# Side-chain changes in a nanobody against a bacterial C_GCAxxG_C_C family protein

The target is a bacterial protein of the C_GCAxxG_C_C family, and the binder is a nanobody (VHH) of 118 residues.

Target sequence: MLKEYIKNGFGIEEDFSCSETILYGANEVWNLGLDQNALKMSAGLSAGCYTDNICGALSAGSMVLSRLYIKERAHENDYNKGLVKELIEGFRQNMGSELCAPLKTNYRTEEEKCRSVIIAAAGVLDQIIEREGLPEGD

Starting design: QVQLVESGGGLVQAGGSLRLSCAASGFISSRNLMAWFRRAPGKEREFVAAIVLSRDFAFYTDSVKGRFTISRDHAKNTVSLQMNSLRPEDTAVYYCATNSVGRGFAYWGQGTRVTVSA

Computed backbone of the complex, before any changes:
């Protein structure tokens, strides 16, 4: 579902980065209840934290999984850790790397920028969430 | 409490059209998305179309884009799915759904059957 939202143009008119597209889009399609102060934290994850490190779409995807499947802390159990690993590994299998530098080289175009990368990350995220189901609430 | 009631399903020949409606009642201030899903015999439920209420932004799965149109009637508090150029693979039970904060799709209709004959 998030994949389709992005494929249909979400984030283009808003001028969102890869990380912002994932987090803002996920907040709307899964109704995460994130306010603007939480949402804007994704800005720094853009372009691999502006160093071409890990893809911002994956970093934001990890935030989405944590919002859904963590109660209080990272070390409370291994469930969310397993899901985050699946996101990164599934994306790497599909795209060849989790890093912005190779991803830009292989997939970025002048017309589409990195939209295919963002869509691929959203696709893996969709599969995980559809399988695991949304929590019944707080 | 939100209640969702679908209508408009039926039998139609391939190439034909149907219009589904979803009537929503109850408190809606926490909703941001109205969506249609479908379940074909022997398959998992799949996303079809949605509208983001705060933006009036519609989006679709690839297999229905250009054939299906989701729309909202603010006055009647309804969401409709216009289905054109129907194919046998569109045969399914169609469900209307909406989200609530922190719960995703917490409210579902009972579904309406659509059968597309060859």
């Amino acid at each position: 579902m998030l994949k389709e939202y992005i494929k249909n143009g979400f984030g283009i008119e808003e001028d969102f980065s890869c990380s912002e597209t994932i987090l803002y889009g996920a907040n709307e399609v899964w109704n995460l209840g994130l306010d603007q102060n939480a949402l804007k934290m994704s800005a720094g994850l853009s372009a691999g934290c502006y160093t071409d490190n890990i893809c911002g779409a994956l970093s934001a995807g990890s935030m989405v999984l944590s919002r859904l499947y963590i109660k209080e802390r990272a070390h409370e159990n291994d469930y969310n850790k397993g899901l985050v690993k699946e996101l990164i590994e599934g994306f790497r299998q599909n795209m060849g790397s989790e890093l912005c530098a190779p991803l830009k080289t292989n997939y970025r175009t002048e017309e589409e920028k990195c939209r295919s990368v963002i869509i691929a990350a959203a696709g893996v995220l969709d599969q995980i969430i559809e399988r695991e189901g949304l929590p019944e609430g707080d | 409490q939100v209640q969702l009631v679908e209508s408009g399903g039926g039998l139609v020949q391939a190439g034909g059209s149907l219009r589904l409606s979803c009537a929503a009642s109850g408190f809606i201030s926490s909703r941001n998305l109205m969506a249609w899903f479908r379940r074909a015999p022997g398959k998992e439920r799949e996303f079809v179309a949605a509208i983001v209420l705060s933006r009036d932004f519609a989006f679709y799965t690839d297999s229905v884009k250009g054939r299906f149109t989701i729309s909202r009637d603010h006055a009647k508090n309804t969401v409709s799915l216009q289905m054109n150029s129907l194919r046998p693979e569109d045969t399914a039970v169609y469900y209307c759904a909406t989200n609530s904060v922190g719960r995703g799709f917490a409210y579902w209709g009972q579904g309406t059957r659509v059968t597309v004959s060859a």

Numbering runs sequentially along each chain, not by an antibody scheme, and residues belong to the binder unless marked as the target's.

The site brings together target M1, E4, Y5, K7 and N8 near the N terminus, the target segment from E28 to N31, and the C-terminal tail. In the starting design, L33, F47, F59 and F105 surround target M1, while V52, F57 and F59 lie against target Y5. R55 forms salt bridges with target E14 and E28, as D62 does with target K7.

All structures and effects on binding here are computed predictions, not measurements. Each round changes the current lead, the best design so far, and is judged against it.

## Round 1: F59R/R103S/G104I

F59 in CDR2 rests against target M1, E4, Y5 and N8. In CDR3, R103 hydrogen-bonds to the backbone of target E136, and G104 grazes target W30 and L134. Our model estimates that F59R/R103S/G104I greatly diminishes binding, so the starting design stays.

The variant cannot be placed reliably on the target. Replacing a central aromatic ring with a charge is a plausible cause, although the three changes are not separated.

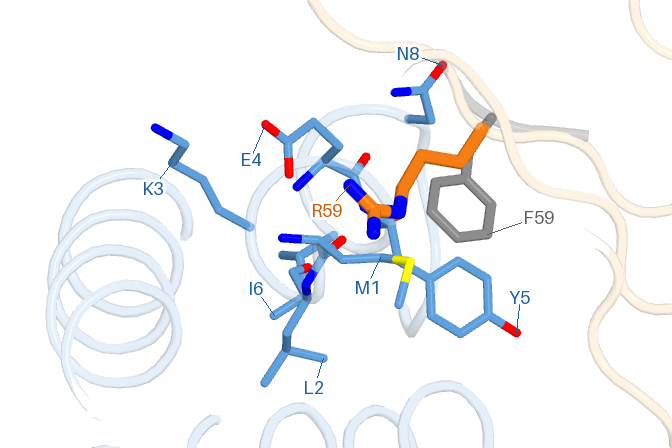
F59R laid onto the earlier pose near target M1, E4, Y5 and N8, with the old side chain gray, the new one orange and target residues blue. In every panel, a dashed line is a polar contact in that particular model; the discussion ignores those that don't recur across predictions.

## Round 2: L33R/F59V

L33 in CDR1 shares target M1 with F59, which also covers target E4, Y5 and N8. The L33R/F59V variant is predicted to bind far worse and is dropped.

No dependable pose emerges. Arginine brings charge beside a nonpolar methionine, and valine offers less surface than phenylalanine, so either may disrupt the packing around target M1.

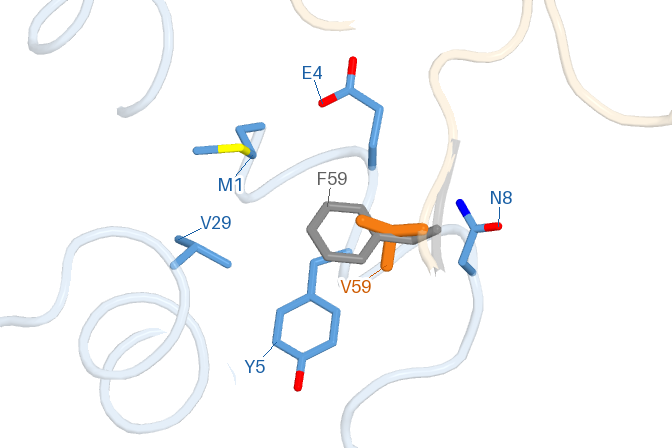
F59V laid onto the earlier pose, beside target M1, E4, Y5, N8 and V29.

## Round 3: N32S/V52L/N99T

N32 in CDR1 only brushes target E28, V52 in CDR2 contacts target Y5, and N99 in CDR3 lies against target N31. Introduced into the binder, N32S/V52L/N99T gives an improved predicted affinity, and all three changes are carried forward.

L52 reaches both Y5 and E28 of the target, T99 sits against target W30, and S32 lightly touches target N31. R103 gains a salt bridge to target D138, while S30 and Y60 lose backbone hydrogen bonds. Added packing from the longer leucine and the threonine may explain the gain, but the credit belongs to the set.

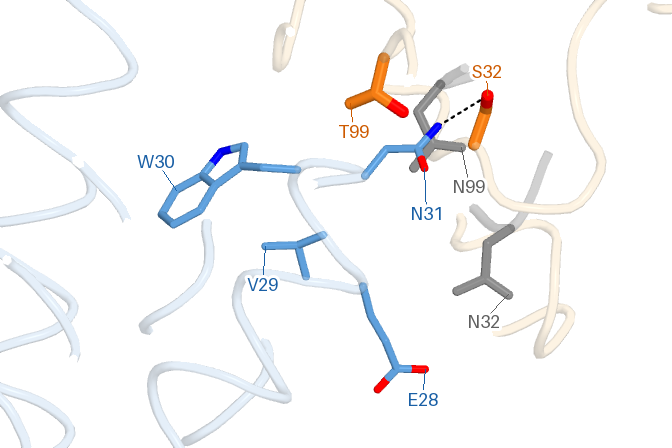
N99T and N32S beside target E28, V29, W30 and N31.

## Round 4: S32M/L33I/R55N

S32 grazes target N31, and L33 contacts target M1 and V29. R55 in CDR2 hydrogen-bonds to target Y5 and pairs with target E28. In the modelled complex, S32M/L33I/R55N binds much less favorably than the current lead and is discarded.

Its position on the target is uncertain. Asparagine cannot keep the salt bridge, and the bulkier methionine or β-branched isoleucine could also disturb the fit of CDR1.

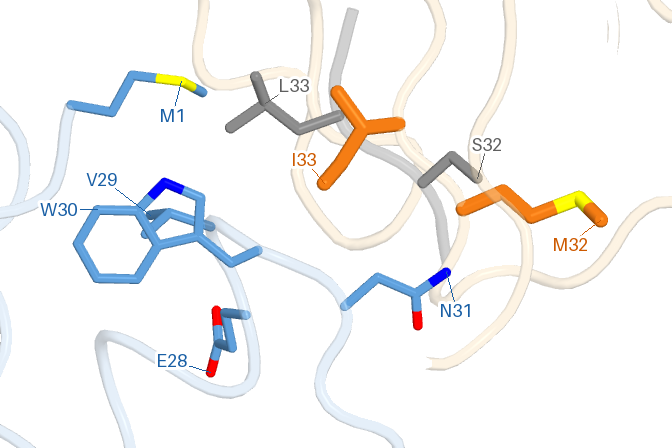
L33I and S32M with target M1 and the target segment from E28 to N31.

## Round 5: D56G/T99N

D56 in CDR2 has no consistent target contact, whereas T99 lies against target W30. If we introduce D56G/T99N, we see much looser predicted binding, and the current lead stands.

There is no reliable pose to interpret. The threonine's packing may be missed, but the starting design docks with N99, so a CDR2 loop made more flexible by glycine is also a candidate.

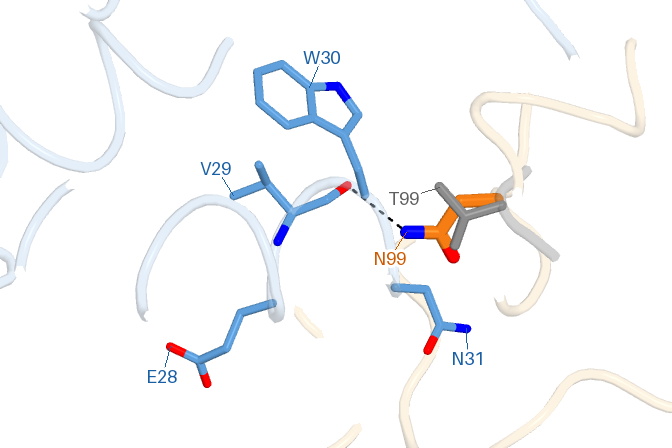
T99N beside target E28, V29, W30 and N31.

## Round 6: F105Y

F105 in CDR3 contacts target M1 and W30. When F105Y is introduced into the current lead, computed binding declines sharply, and the change is rejected.

One added hydroxyl is enough to leave the complex without a convincing pose. The likely reading is that this nonpolar spot lacks either room or a hydrogen-bond partner for it.

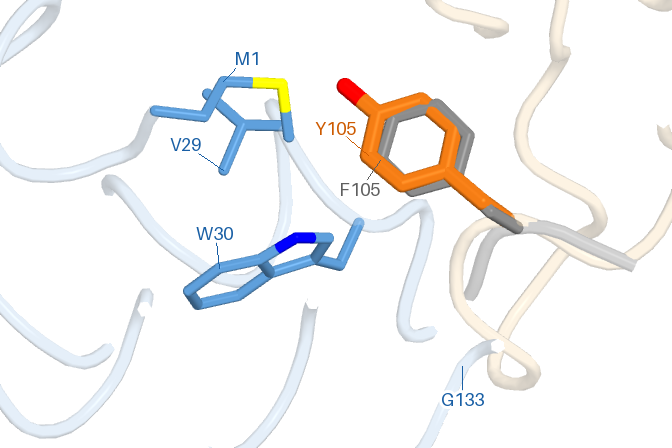
F105Y laid onto the earlier pose, near target M1, V29, W30 and G133.

## Round 7: L52V/S100F

L52 spans target Y5 and E28, while S100 in CDR3 skims target W30 and N31. Our model estimates that L52V/S100F boosts binding, and the variant becomes the current lead.

V52 retains only target Y5, and F100 scarcely reaches target N31. Elsewhere, framework F37 meets target M1, R55 meets target F10, and Y60 recovers its backbone hydrogen bond to target N8, while T99, V101 and R103 lose contacts. The changed residues' own contacts do not explain the gain, which may reflect a shift in how the binder sits.

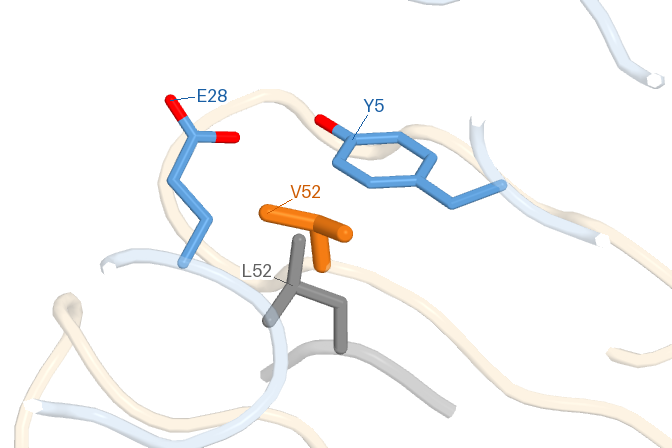
L52V beside target Y5 and E28.

## Round 8: F105L

F105 now packs only against target M1. The F105L variant is expected to bind worse and is set aside.

L105 keeps that contact, and F37, T99 and V101 gain packing, but Y60 loses its hydrogen bond to target N8. The smaller side chain may fill the space less well in this background, though the contacts give no clear explanation.

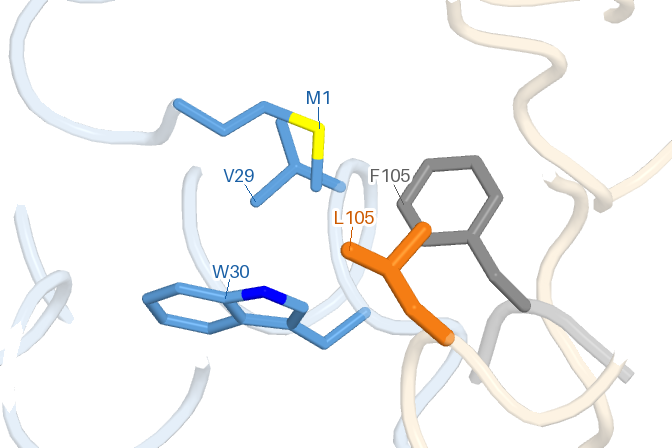
F105L with target M1, V29 and W30.

## Round 9: S32A/F100R/V101P

S32, F100 and V101 all sit at the fringe of target N31, and V101 also grazes target G33. Introduced together, S32A/F100R/V101P compromises predicted affinity, so the current lead is retained.

The new residues remain marginal contacts, with R100 also brushing target G137. T99, G104 and F105 all gain contact with target W30, so lost contacts do not account for the result. Proline may constrain CDR3 unfavorably, but it is not tested alone.

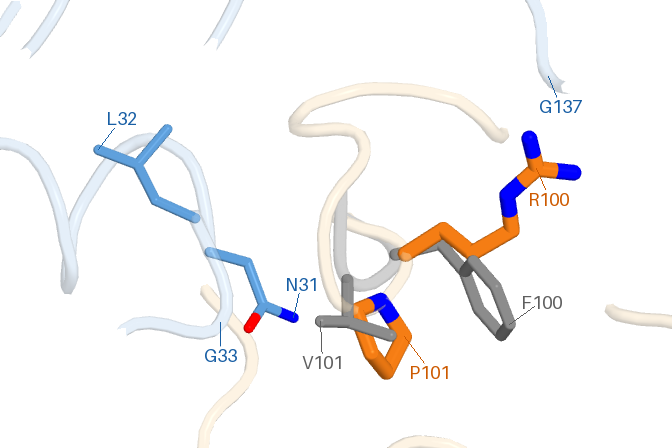
F100R and V101P near target N31, L32, G33 and G137.

## Round 10: V52L/F105L

V52 rests on target Y5, and F105 on target M1. In the modelled complex, V52L/F105L binds more favorably than the current lead and replaces it.

L52 again reaches target E28, and L105 touches target W30 as well as M1. F37 gains target E130 and T99 regains target W30, although R55 loses some packing and its salt bridge to target E14. This variant differs from that of round 8 only at position 52, so leucine is favored there when L105 is present. Its extra reach may seat the binder in a way that suits the smaller residue at 105.

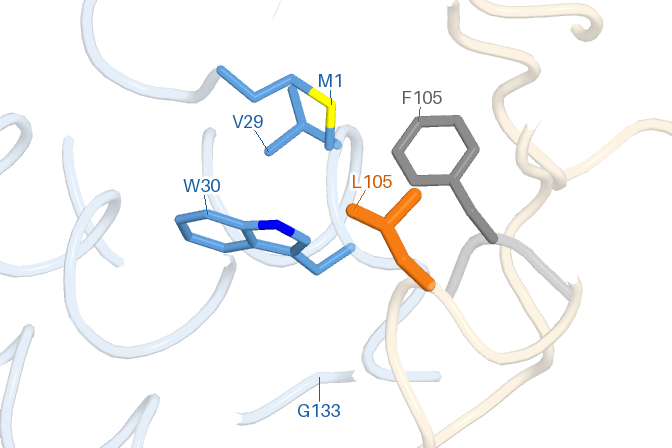
F105L among target M1, V29, W30 and G133.

## Round 11: R55K/F100N/G102V

R55 bonds to target Y5 and E28, F100 skims target W30 and N31, and G102 in CDR3 shares a backbone-to-backbone hydrogen bond with target N31. If we introduce R55K/F100N/G102V, we see far looser computed binding, and none of it is kept.

K55 preserves both polar interactions, and N100 remains peripheral. V102 loses steady contact, G104 takes over the bond to target N31, and L105 leaves target M1 and meets target P135 and E136. This suggests that valine cannot adopt the glycine's backbone shape and displaces CDR3, although the other changes may contribute.

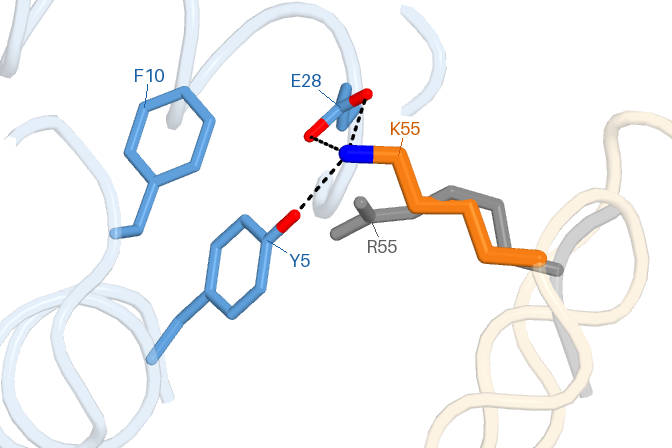
R55K beside target Y5, F10 and E28.

## Round 12: T99H

T99 is tucked against target W30 and N31. When T99H is introduced, predicted binding falls steeply, so threonine stays.

H99 keeps target N31 but not W30, and F37 parts from target M1, while F59 gains target N8. The imidazole ring is probably too bulky for a space that suits a small, branched side chain.

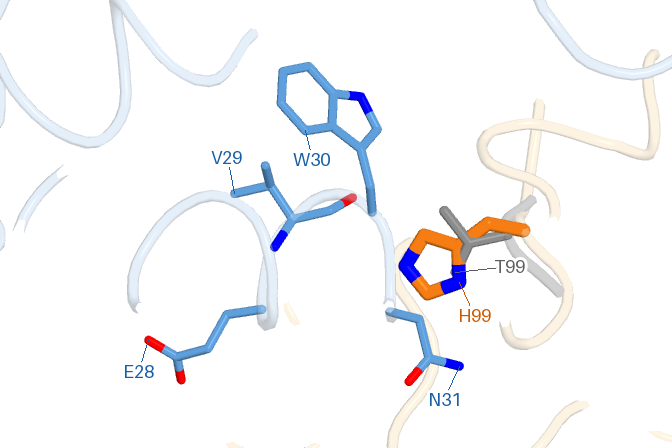
T99H with target E28, V29, W30 and N31.

## Round 13: R31Y/F59W

Binder R31 in CDR1 lightly touches target E28 and N31, and F59 covers target M1, E4 and Y5. Our model estimates that R31Y/F59W strongly diminishes binding, leaving the current lead in place.

Y31 makes no lasting contact. W59 adds target V29 and a hydrogen bond to the backbone of target M1, yet F37 and L105 both lose that methionine. The larger ring may crowd a shared contact, though losing the charge of R31 could also matter.

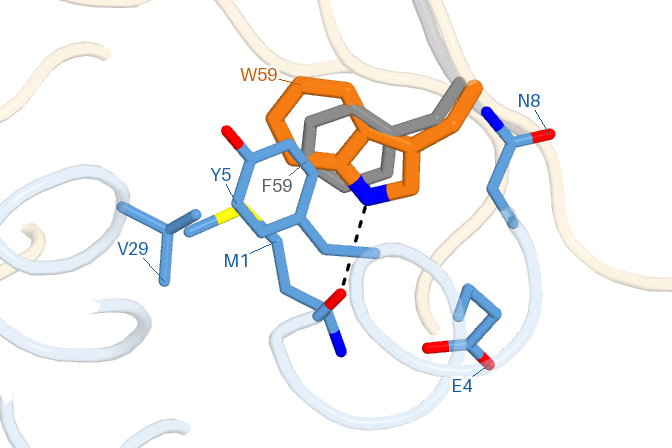
F59W against target M1, E4, Y5, N8 and V29.

## Round 14: R55L/L105M

R55 holds its hydrogen bond to target Y5 and salt bridge to target E28, while L105 contacts target M1 and W30. The R55L/L105M variant is predicted to bind far worse and is dropped.

No trustworthy pose is found. Leucine can make neither of the arginine's polar interactions, which is a likely cause, but an effect of M105 cannot be excluded.

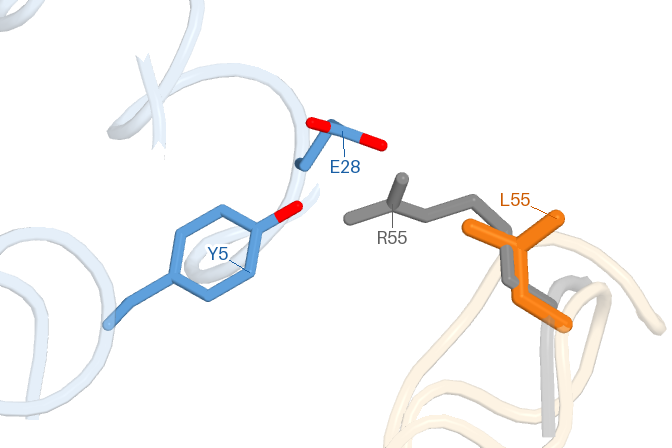
R55L laid onto the earlier pose, beside target Y5 and E28.

## Round 15: V101E

V101 in CDR3 makes only glancing contact with target N31, L32 and G33. Introduced into the binder, V101E gives an improved predicted affinity and is kept.

E101 settles against target G33, and framework R45 gains a salt bridge to target D138. The glutamate forms no salt bridge itself, so the benefit may come from greater reach and a polar tip suited to the interface rim.

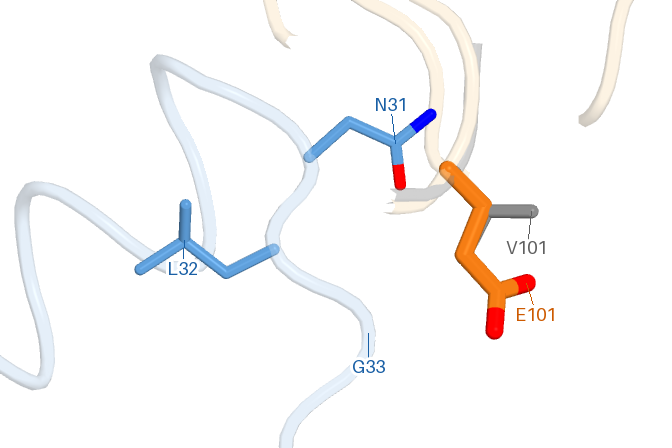
V101E beside target N31, L32 and G33.

## The final design: N32S/V52L/N99T/S100F/V101E/F105L

The round 15 variant is the best overall and is predicted to bind far better than the starting design, with a confidently modelled interface.

Final sequence: QVQLVESGGGLVQAGGSLRLSCAASGFISSRSLMAWFRRAPGKEREFVAAILLSRDFAFYTDSVKGRFTISRDHAKNTVSLQMNSLRPEDTAVYYCATTFEGRGLAYWGQGTRVTVSA

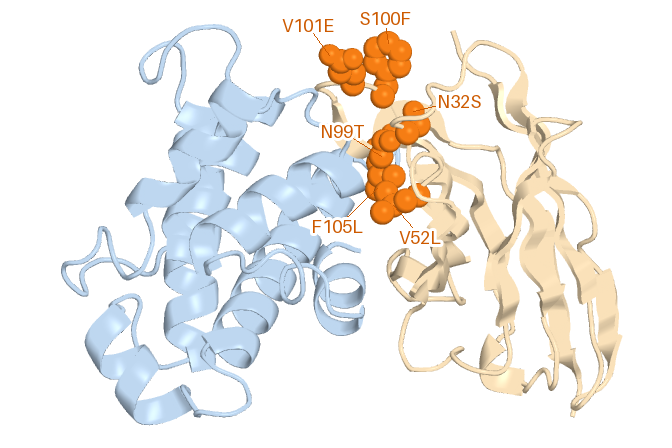
The whole final complex, with the target pale blue, the binder pale orange and side chains that differ from the start as orange spheres.

The predictions favor a nonpolar enclosure for target M1, built from L33, F37, F47, F59 and L105, with L52, F57 and F59 against target Y5. Position 59 does best as phenylalanine, although its replacements are all tested alongside other changes. Position 105 accepts phenylalanine, or leucine when paired with L52.

Around this core, the favored designs keep a positive side chain at 55 facing target E28, a compact threonine at 99 near target W30, and glycine at 102 for the backbone bond to target N31. Glutamate suits position 101 beside target G33. The framework also takes part in the final model, with D62 pairing with target K7, R39 and R45 with target D138, and W108 lying along target G133 to P135, although none of these is varied.

The predictions disfavor a hydroxyl on the ring at 105 and histidine at 99. Less directly, they argue against placing charge or extra bulk around target M1, neutralizing position 55, or restricting the CDR3 backbone at 101 and 102.